Designing a minibinder for bacterial ferredoxin

The target is a bacterial ferredoxin: MIANYGYKDGSGEFFISIDTDLCNGCENCVPACPTGALEIILNDYDEKVAAVTDKQRRQLKYSCAPCKPVSDRPVLPCVAVCQPVAIRHSW

The starting binder is: GTNAEIFIDALEEFFENEDDPDEDNALDYIDDPEFLSLLESKGASGKFIELVKKNPAVAVVLIIMFLDKKEEKK

Co-folded model of the target and the binder:
């Protein structure tokens, strides 16, 4: 199942998608995020999975800005540390 | 956050009187005992330190943030 976190506004679409079937609950993405946008939750299926915090899900354009310069974007830390490749960004 | 702030503060102290790192040599400092001691003294957890050592992309982003911060402070 894909859990989508984020929003769309006049400047674009800003969603982080977490594939809860791929996520293994290792928690590596939490400390990897420089702005603390990720946490571990127990979802509706009692699975330990990554999620975007309630605090930051409505401001992801700004929370992720350090990892998303205008050009020559580096490999995203949260994506890089996720061995099962469960995390994807819409932008 | 807090781990990223600790890392950047450690970089600022470590490179106070030295040439700044770049992406090509950034990872050389991750294994430096002096830098690792600085991270620990500032409160970085062992889990965070191991994550950075195993995943270079984490260090690269933090170093870019450090360099951007220095350019803002002329």
């Amino acid at each position: 199942m894909i859990a989508n976190y984020g929003y769309k506004d006049g400047s674009g679409e800003f969603f982080i998608s977490i594939d809860t079937d791929l996520c293994n609950g290792c928690e590596n993405c939490v400390p990897a995020c420089p702005t603390g946008a990720l946490e571990i939750i127990l979802n509706d299926y009692d699975e330990k999975v990554a999620a975007v915090t309630d605090k930051q899900r409505r401001q992801l354009k700004y929370s992720c800005a350090p990892c998303k310069p205008v050009s020559d974007r580096p490999v995203l830390p949260c994506v890089a540390v996720c061995q099962p490749v469960a995390i994807r960004h819409s932008w | 956050g807090t781990n990223a702030e600790i890392f950047i503060d450690a970089l600022e102290e470590f490179f106070e009187n030295e040439d700044d790192p770049d992406e090509d040599n950034a990872l050389d400092y991750i294994d430096d005992p002096e830098f690792l001691s600085l991270l620990e003294s500032k409160g970085a957890s062992g889990k965070f330190i191991e994550l950075v050592k195993k995943n270079p992309a984490v260090a690269v982003v933090l170093i870019i943030m450090f360099l951007d911060k220095k350019e803002e402070k002329k």

Every structure and every effect on binding here is computed, so each is at best a reasonable guess and none is a measurement.

Do the binder replacements V61L and I64W reduce predicted binding to the target? Yes, sharply. V61 rests against the target's C67 and P77, while I64 only grazes its P74. The mutant cannot be placed on the target with confidence. Both side chains grow, so crowding is plausible, though neither can be blamed alone. The starting design remains the running best.

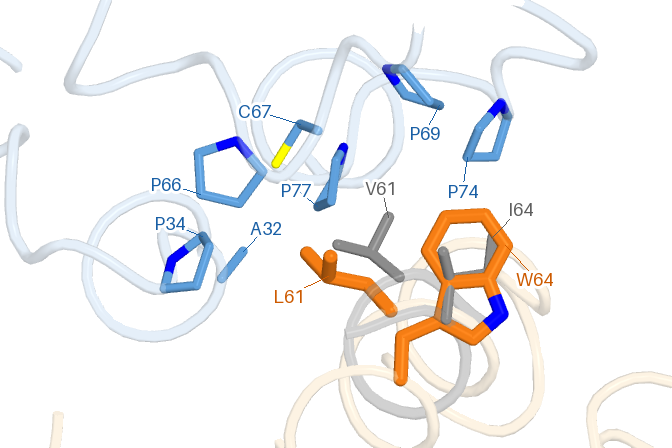
V61L and I64W near target P66, C67, P74 and P77, with old side chains gray, new ones orange and target residues blue. Only one of the repeated predictions is pictured each time, with dashes for its possible hydrogen bonds; the text goes by what most predictions agree on, which may be fewer bonds.

Do N3H and F48I help or hurt? They hurt predicted binding badly and are dropped. Both original residues brush the target's P31, and the mutant has no reliable bound structure. Such light contacts do not explain so large a loss.

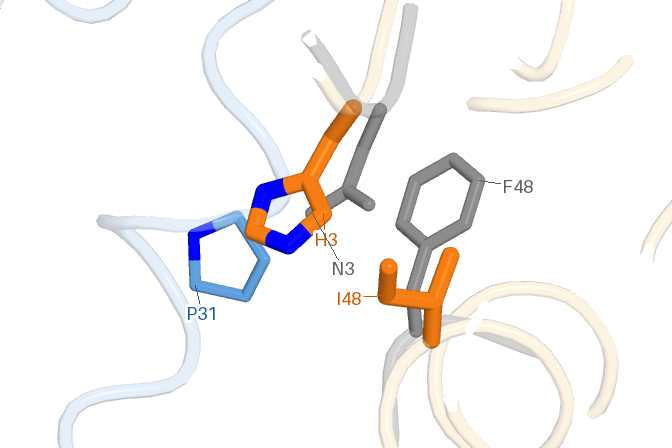
N3H and F48I beside target P31, with the mutant laid onto the earlier design's pose.

Should we expect L51S and M65V to leave binding intact, or change it? Change it, much for the worse, in the prediction. L51 covers the target's N28, P31, A32 and V81, and M65 lies against its P34 and P66. Serine is small and polar, and valine lacks methionine's reach, so hydrophobic contact probably suffers at both sites. No convincing complex emerges, and neither replacement stays.

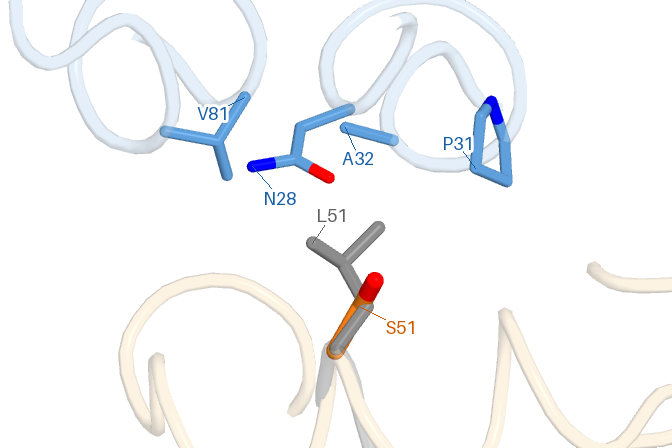
L51S among target N28, P31, A32 and V81, with the mutant laid onto the earlier design's pose.

Do G1S and K53R reduce binding? No, they are predicted to increase it. G1 has no lasting contact, whereas S1 lightly meets the target's loop at P34, T35 and G36. Binder position 53 makes no stable contact with either side chain. Serine, less flexible than glycine, may settle the chain's end against the loop, but its effect is not isolated. This mutant becomes the running best.

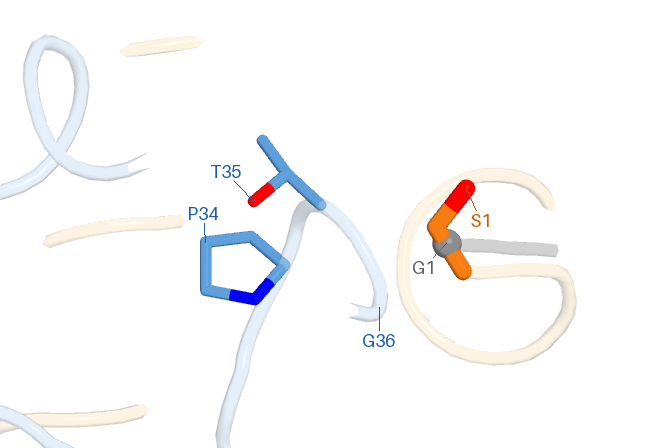
G1S beside target P34, T35 and G36.

Do F14V and L51I help or hurt? They help predicted binding, and both are carried forward. Binder position 14 stays outside the interface. I51 retains leucine's contacts with target N28 and P31 but gives up A32 and V81. Meanwhile the binder's K47 gains hydrogen bonds to the target's N28 and C26 backbone, and leans against its E27. Isoleucine's different branching may let this helix sit more favorably, although F14V could also act through the binder's fold.

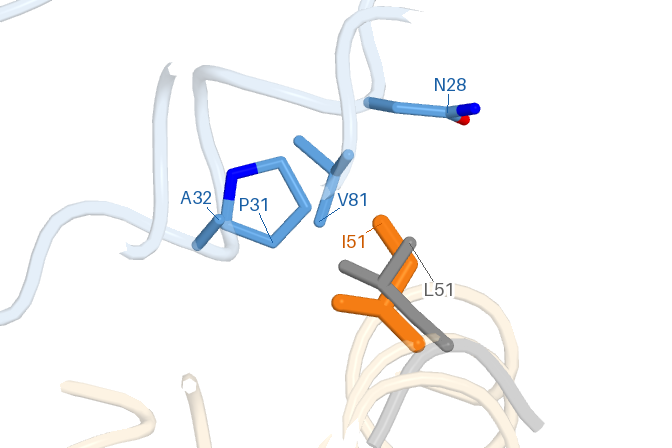
L51I with target N28, P31, A32 and V81.

Should we expect K47Q and L62A to leave binding intact, or change it? The prediction is a change for the worse, so the running best stands. Q47 keeps the hydrogen bonds to target C26 and N28, adds one to the E27 backbone, and shifts its packing from E27 and N28 to P31. A62 loses leucine's faint touch on target P34. Either the altered packing or the missing lysine charge might matter; an added hydrogen bond does not guarantee a gain.

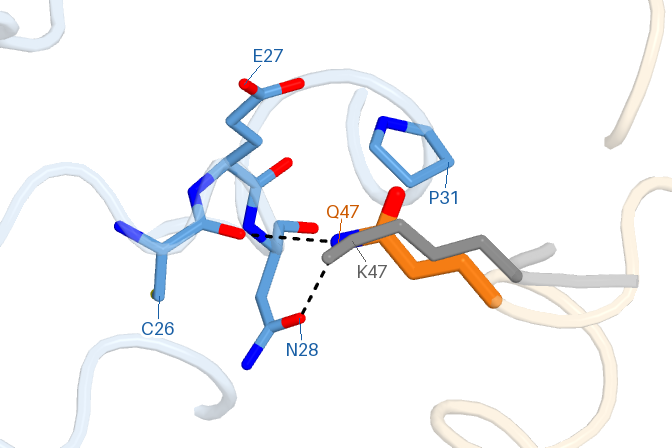
K47Q with target C26, E27, N28 and P31.

Do A4I and F48I reduce predicted binding? Yes, greatly, and they are discarded. A4 sits against the target's P34, and F48 now rests on its P31. With no trustworthy structure for the mutant, we can only infer that isoleucine is too bulky at the first site, or a poor substitute for an aromatic ring against proline at the second.

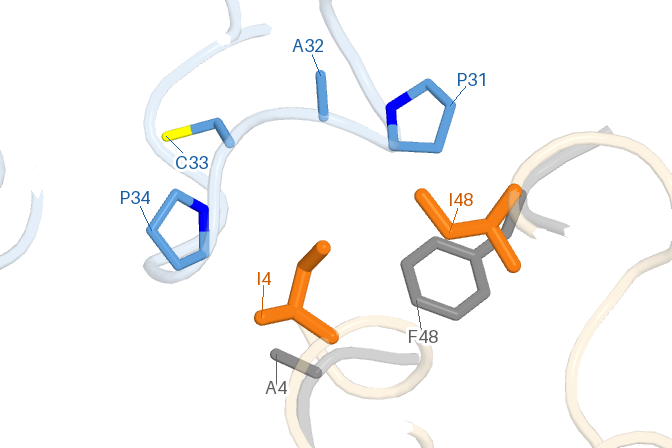
A4I and F48I near target P31, A32, C33 and P34.

Do F48M and M65R help or hurt? They hurt severely in the prediction, leaving no dependable complex, and neither is kept. The ring facing target P31 is removed, and a charged group replaces the methionine between target P34 and P66. Proline rings offer nothing to compensate a buried charge, which may be part of the cost.

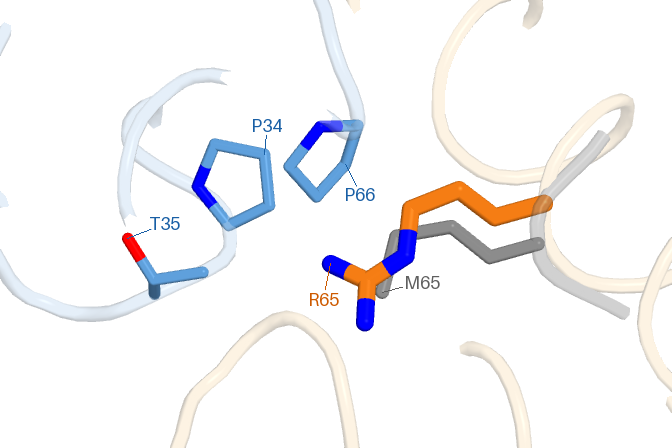
M65R near target P34, T35 and P66.

Should we expect I51L and V61H to preserve binding, or change it? They make predicted binding far worse and are set aside. The restored leucine regains target V81. H61 keeps target C67 and P77, trades P66 for P74, and forms a hydrogen bond to the V75 backbone. Elsewhere, binder V60 meets target P74, but K47 loses its packing against target E27, and V58 loses target A32. Accommodating the larger, more polar histidine may disturb the fit further along.

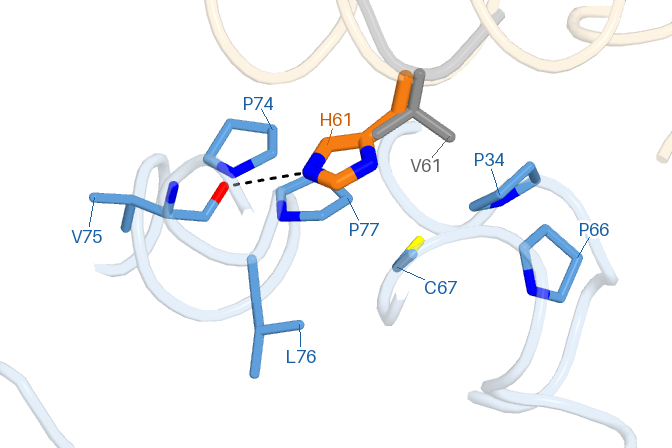
V61H among target P66, C67, P74, V75 and P77.

Do I51M and V61F reduce binding? Yes, the predicted loss is large, and the running best is unchanged. I51 fits against the target's N28 and P31, and V61 nestles among its P66, C67 and P77. The mutant's placement is uncertain. Phenylalanine may overfill the valine's space, though methionine could contribute too.

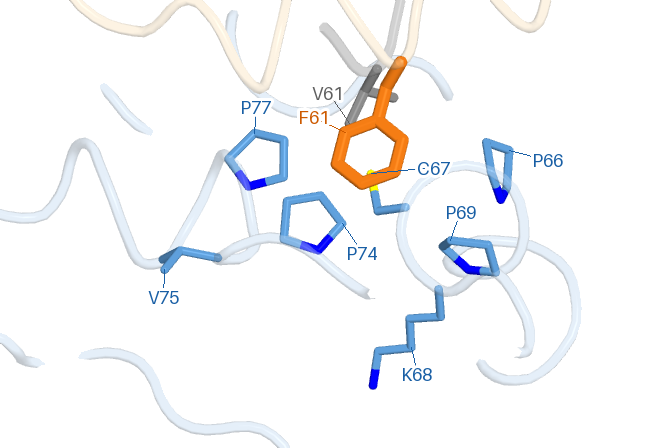
V61F near target P66, C67, P74 and P77.

Do K47M and V61I help or hurt? They hurt predicted binding a great deal, so neither stays. M47 lies along the target's E27, N28 and P31, but without lysine's amino group it makes none of the earlier hydrogen bonds. I61, only a carbon larger than valine, exchanges target P66 for P74. Lost polar anchoring and extra bulk are both plausible causes.

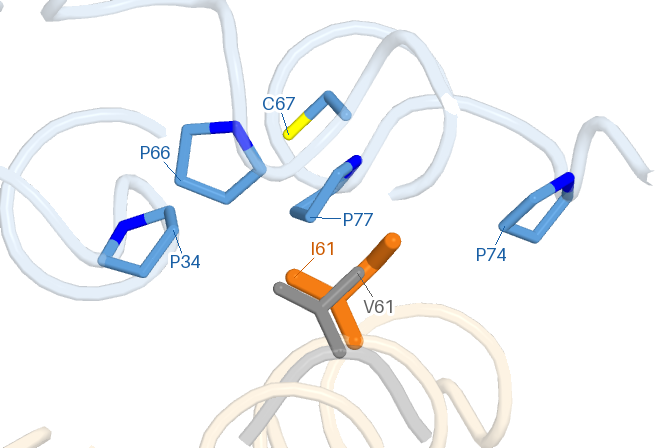
V61I with target P34, P66, C67, P74 and P77.

Should we expect F48M and I51M to leave binding intact? No, they are predicted to weaken it greatly, and both are dropped. M48 lets go of the target's P31, and M51 slides from its N28 and P31 to P31 and A32. Binder K47, though unchanged, loses its hydrogen bonds and its contact with target E27. Side-chain shape here seems to position the nearby lysine, so hydrophobicity alone is probably insufficient.

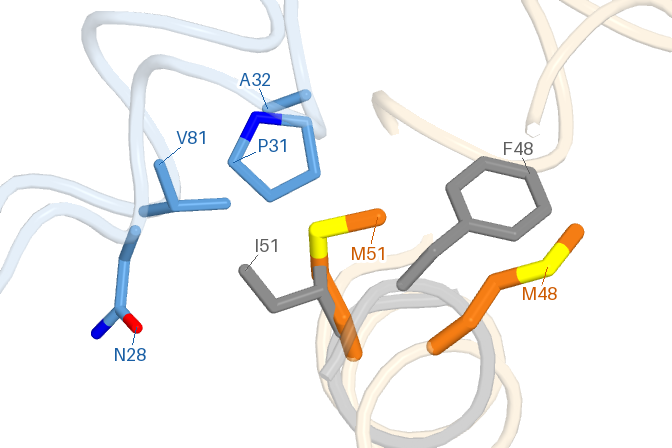
I51M and F48M near target N28, P31, A32 and V81.

Do A4S and K47N reduce predicted binding? Yes, steeply, with no well-defined complex, and neither is retained. Serine puts a hydroxyl where alanine meets the target's nonpolar P34. Asparagine can form hydrogen bonds, but may be too short to reach target C26 and N28 as lysine does.

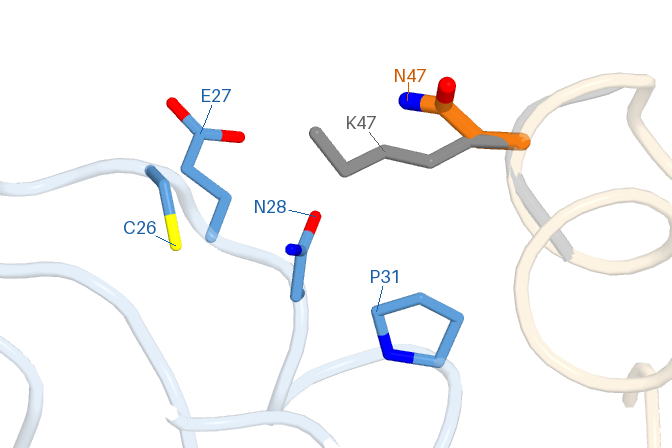
K47N near target C26, E27, N28 and P31, with the mutant laid onto the earlier design's pose.

Do L62H and K70L help or hurt? They help predicted binding and join the running best. Where L62 only skims the target's P34, H62 settles against it. Binder S1 gains a hydrogen bond to that proline's backbone and K47 reaches target P31, although V61 loses target P66. Binder position 70 has no stable contact before or after. Histidine's flat ring against proline is an appealing explanation, but an indirect contribution from K70L remains possible.

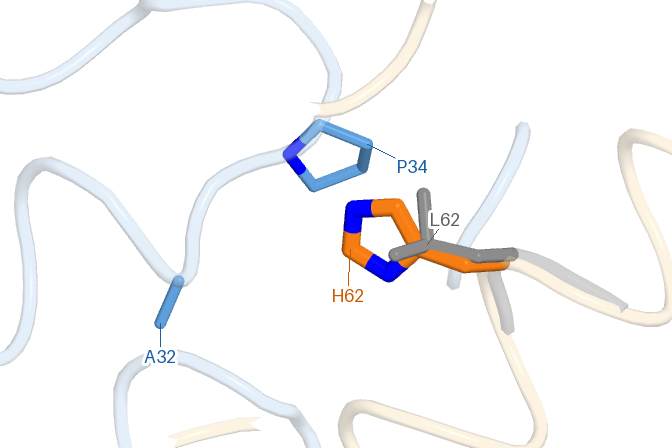
L62H beside target A32 and P34.

Should we expect A4E and V58L to leave binding intact, or change it? Change it, with a large predicted loss, so they are not kept. A4 originally touches target P34, and V58 spans target A32 and P77. The mutant docks differently, with E4 forming a salt bridge to the target's K55 and L58 lying against its T35. The original arrangement may have no room for the added charge or bulk.

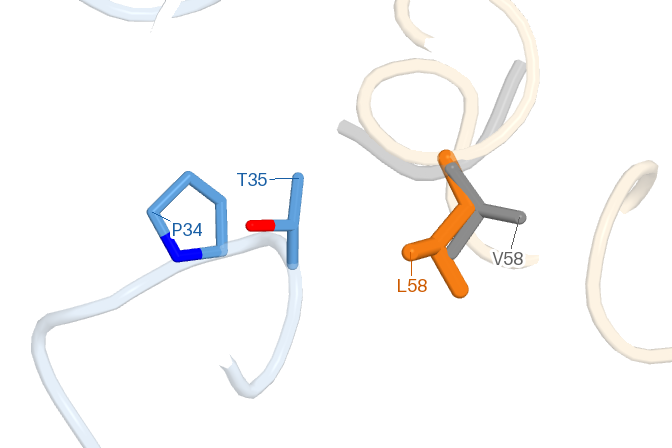
V58L near target P34 and T35, with the old binder laid onto the new pose.

Do E40K and V60A reduce binding? Yes, predicted binding falls a long way, and the running best stands. Neither original residue holds a contact with the target, and nor does K40. A60 picks up target P74, while binder S1 loses its hydrogen bonds to target P34. The local contacts do not explain this; the charge reversal or the smaller side chain may act through the binder's own structure.

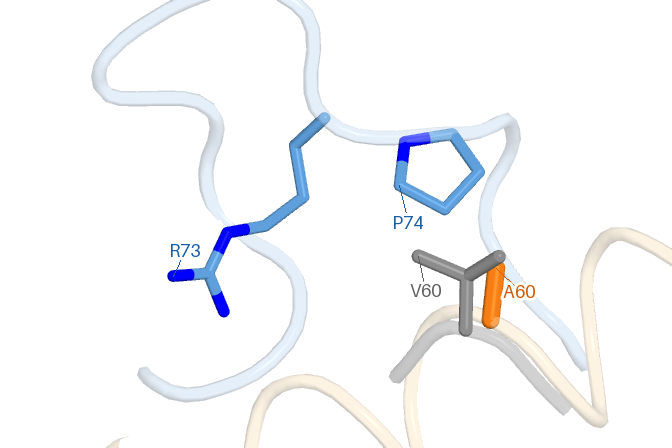
V60A beside target R73 and P74.

The best design overall carries G1S, F14V, L51I, K53R, L62H and K70L. It has a confidently modelled interface and is predicted to bind far better than the start: STNAEIFIDALEEVFENEDDPDEDNALDYIDDPEFLSLLESKGASGKFIEIVRKNPAVAVVHIIMFLDKLEEKK

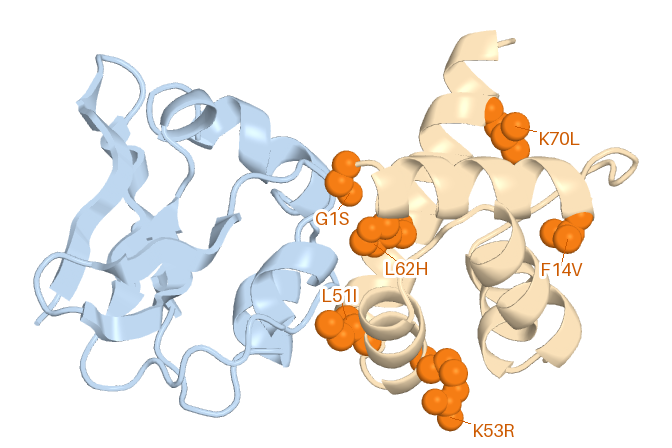
The whole final complex, with the target pale blue, the binder pale orange and side chains that differ from the start as orange spheres.

What, then, does this target want from a binder? The predictions favor closely fitted, mostly nonpolar side chains over its prolines. Around target P34, that means a small A4, a ring at H62 and a long, uncharged M65 that also reaches target P66. Against target P31, it means aromatic F48 and branched I51. Compact V58 and V61 cover the target's A32, C67 and P77, while binder N55 and A57 meet target V81 and V75, respectively. Hydrogen bonds complete the interface, from binder S1 to the target's P34 backbone and from the long K47 to its N28 and C26 backbone.

The predictions disfavor extra bulk at binder positions 4, 58 and 61, polarity at 4, charge or a shorter side chain at 65, and removal of the ring at 48 or the lysine at 47. They also counsel care with residues such as E40 and V60 that make no lasting contact. Because the replacements come in pairs, each single-position preference is an inference, best supported at 47, 48, 61 and 4, where different pairings point the same way.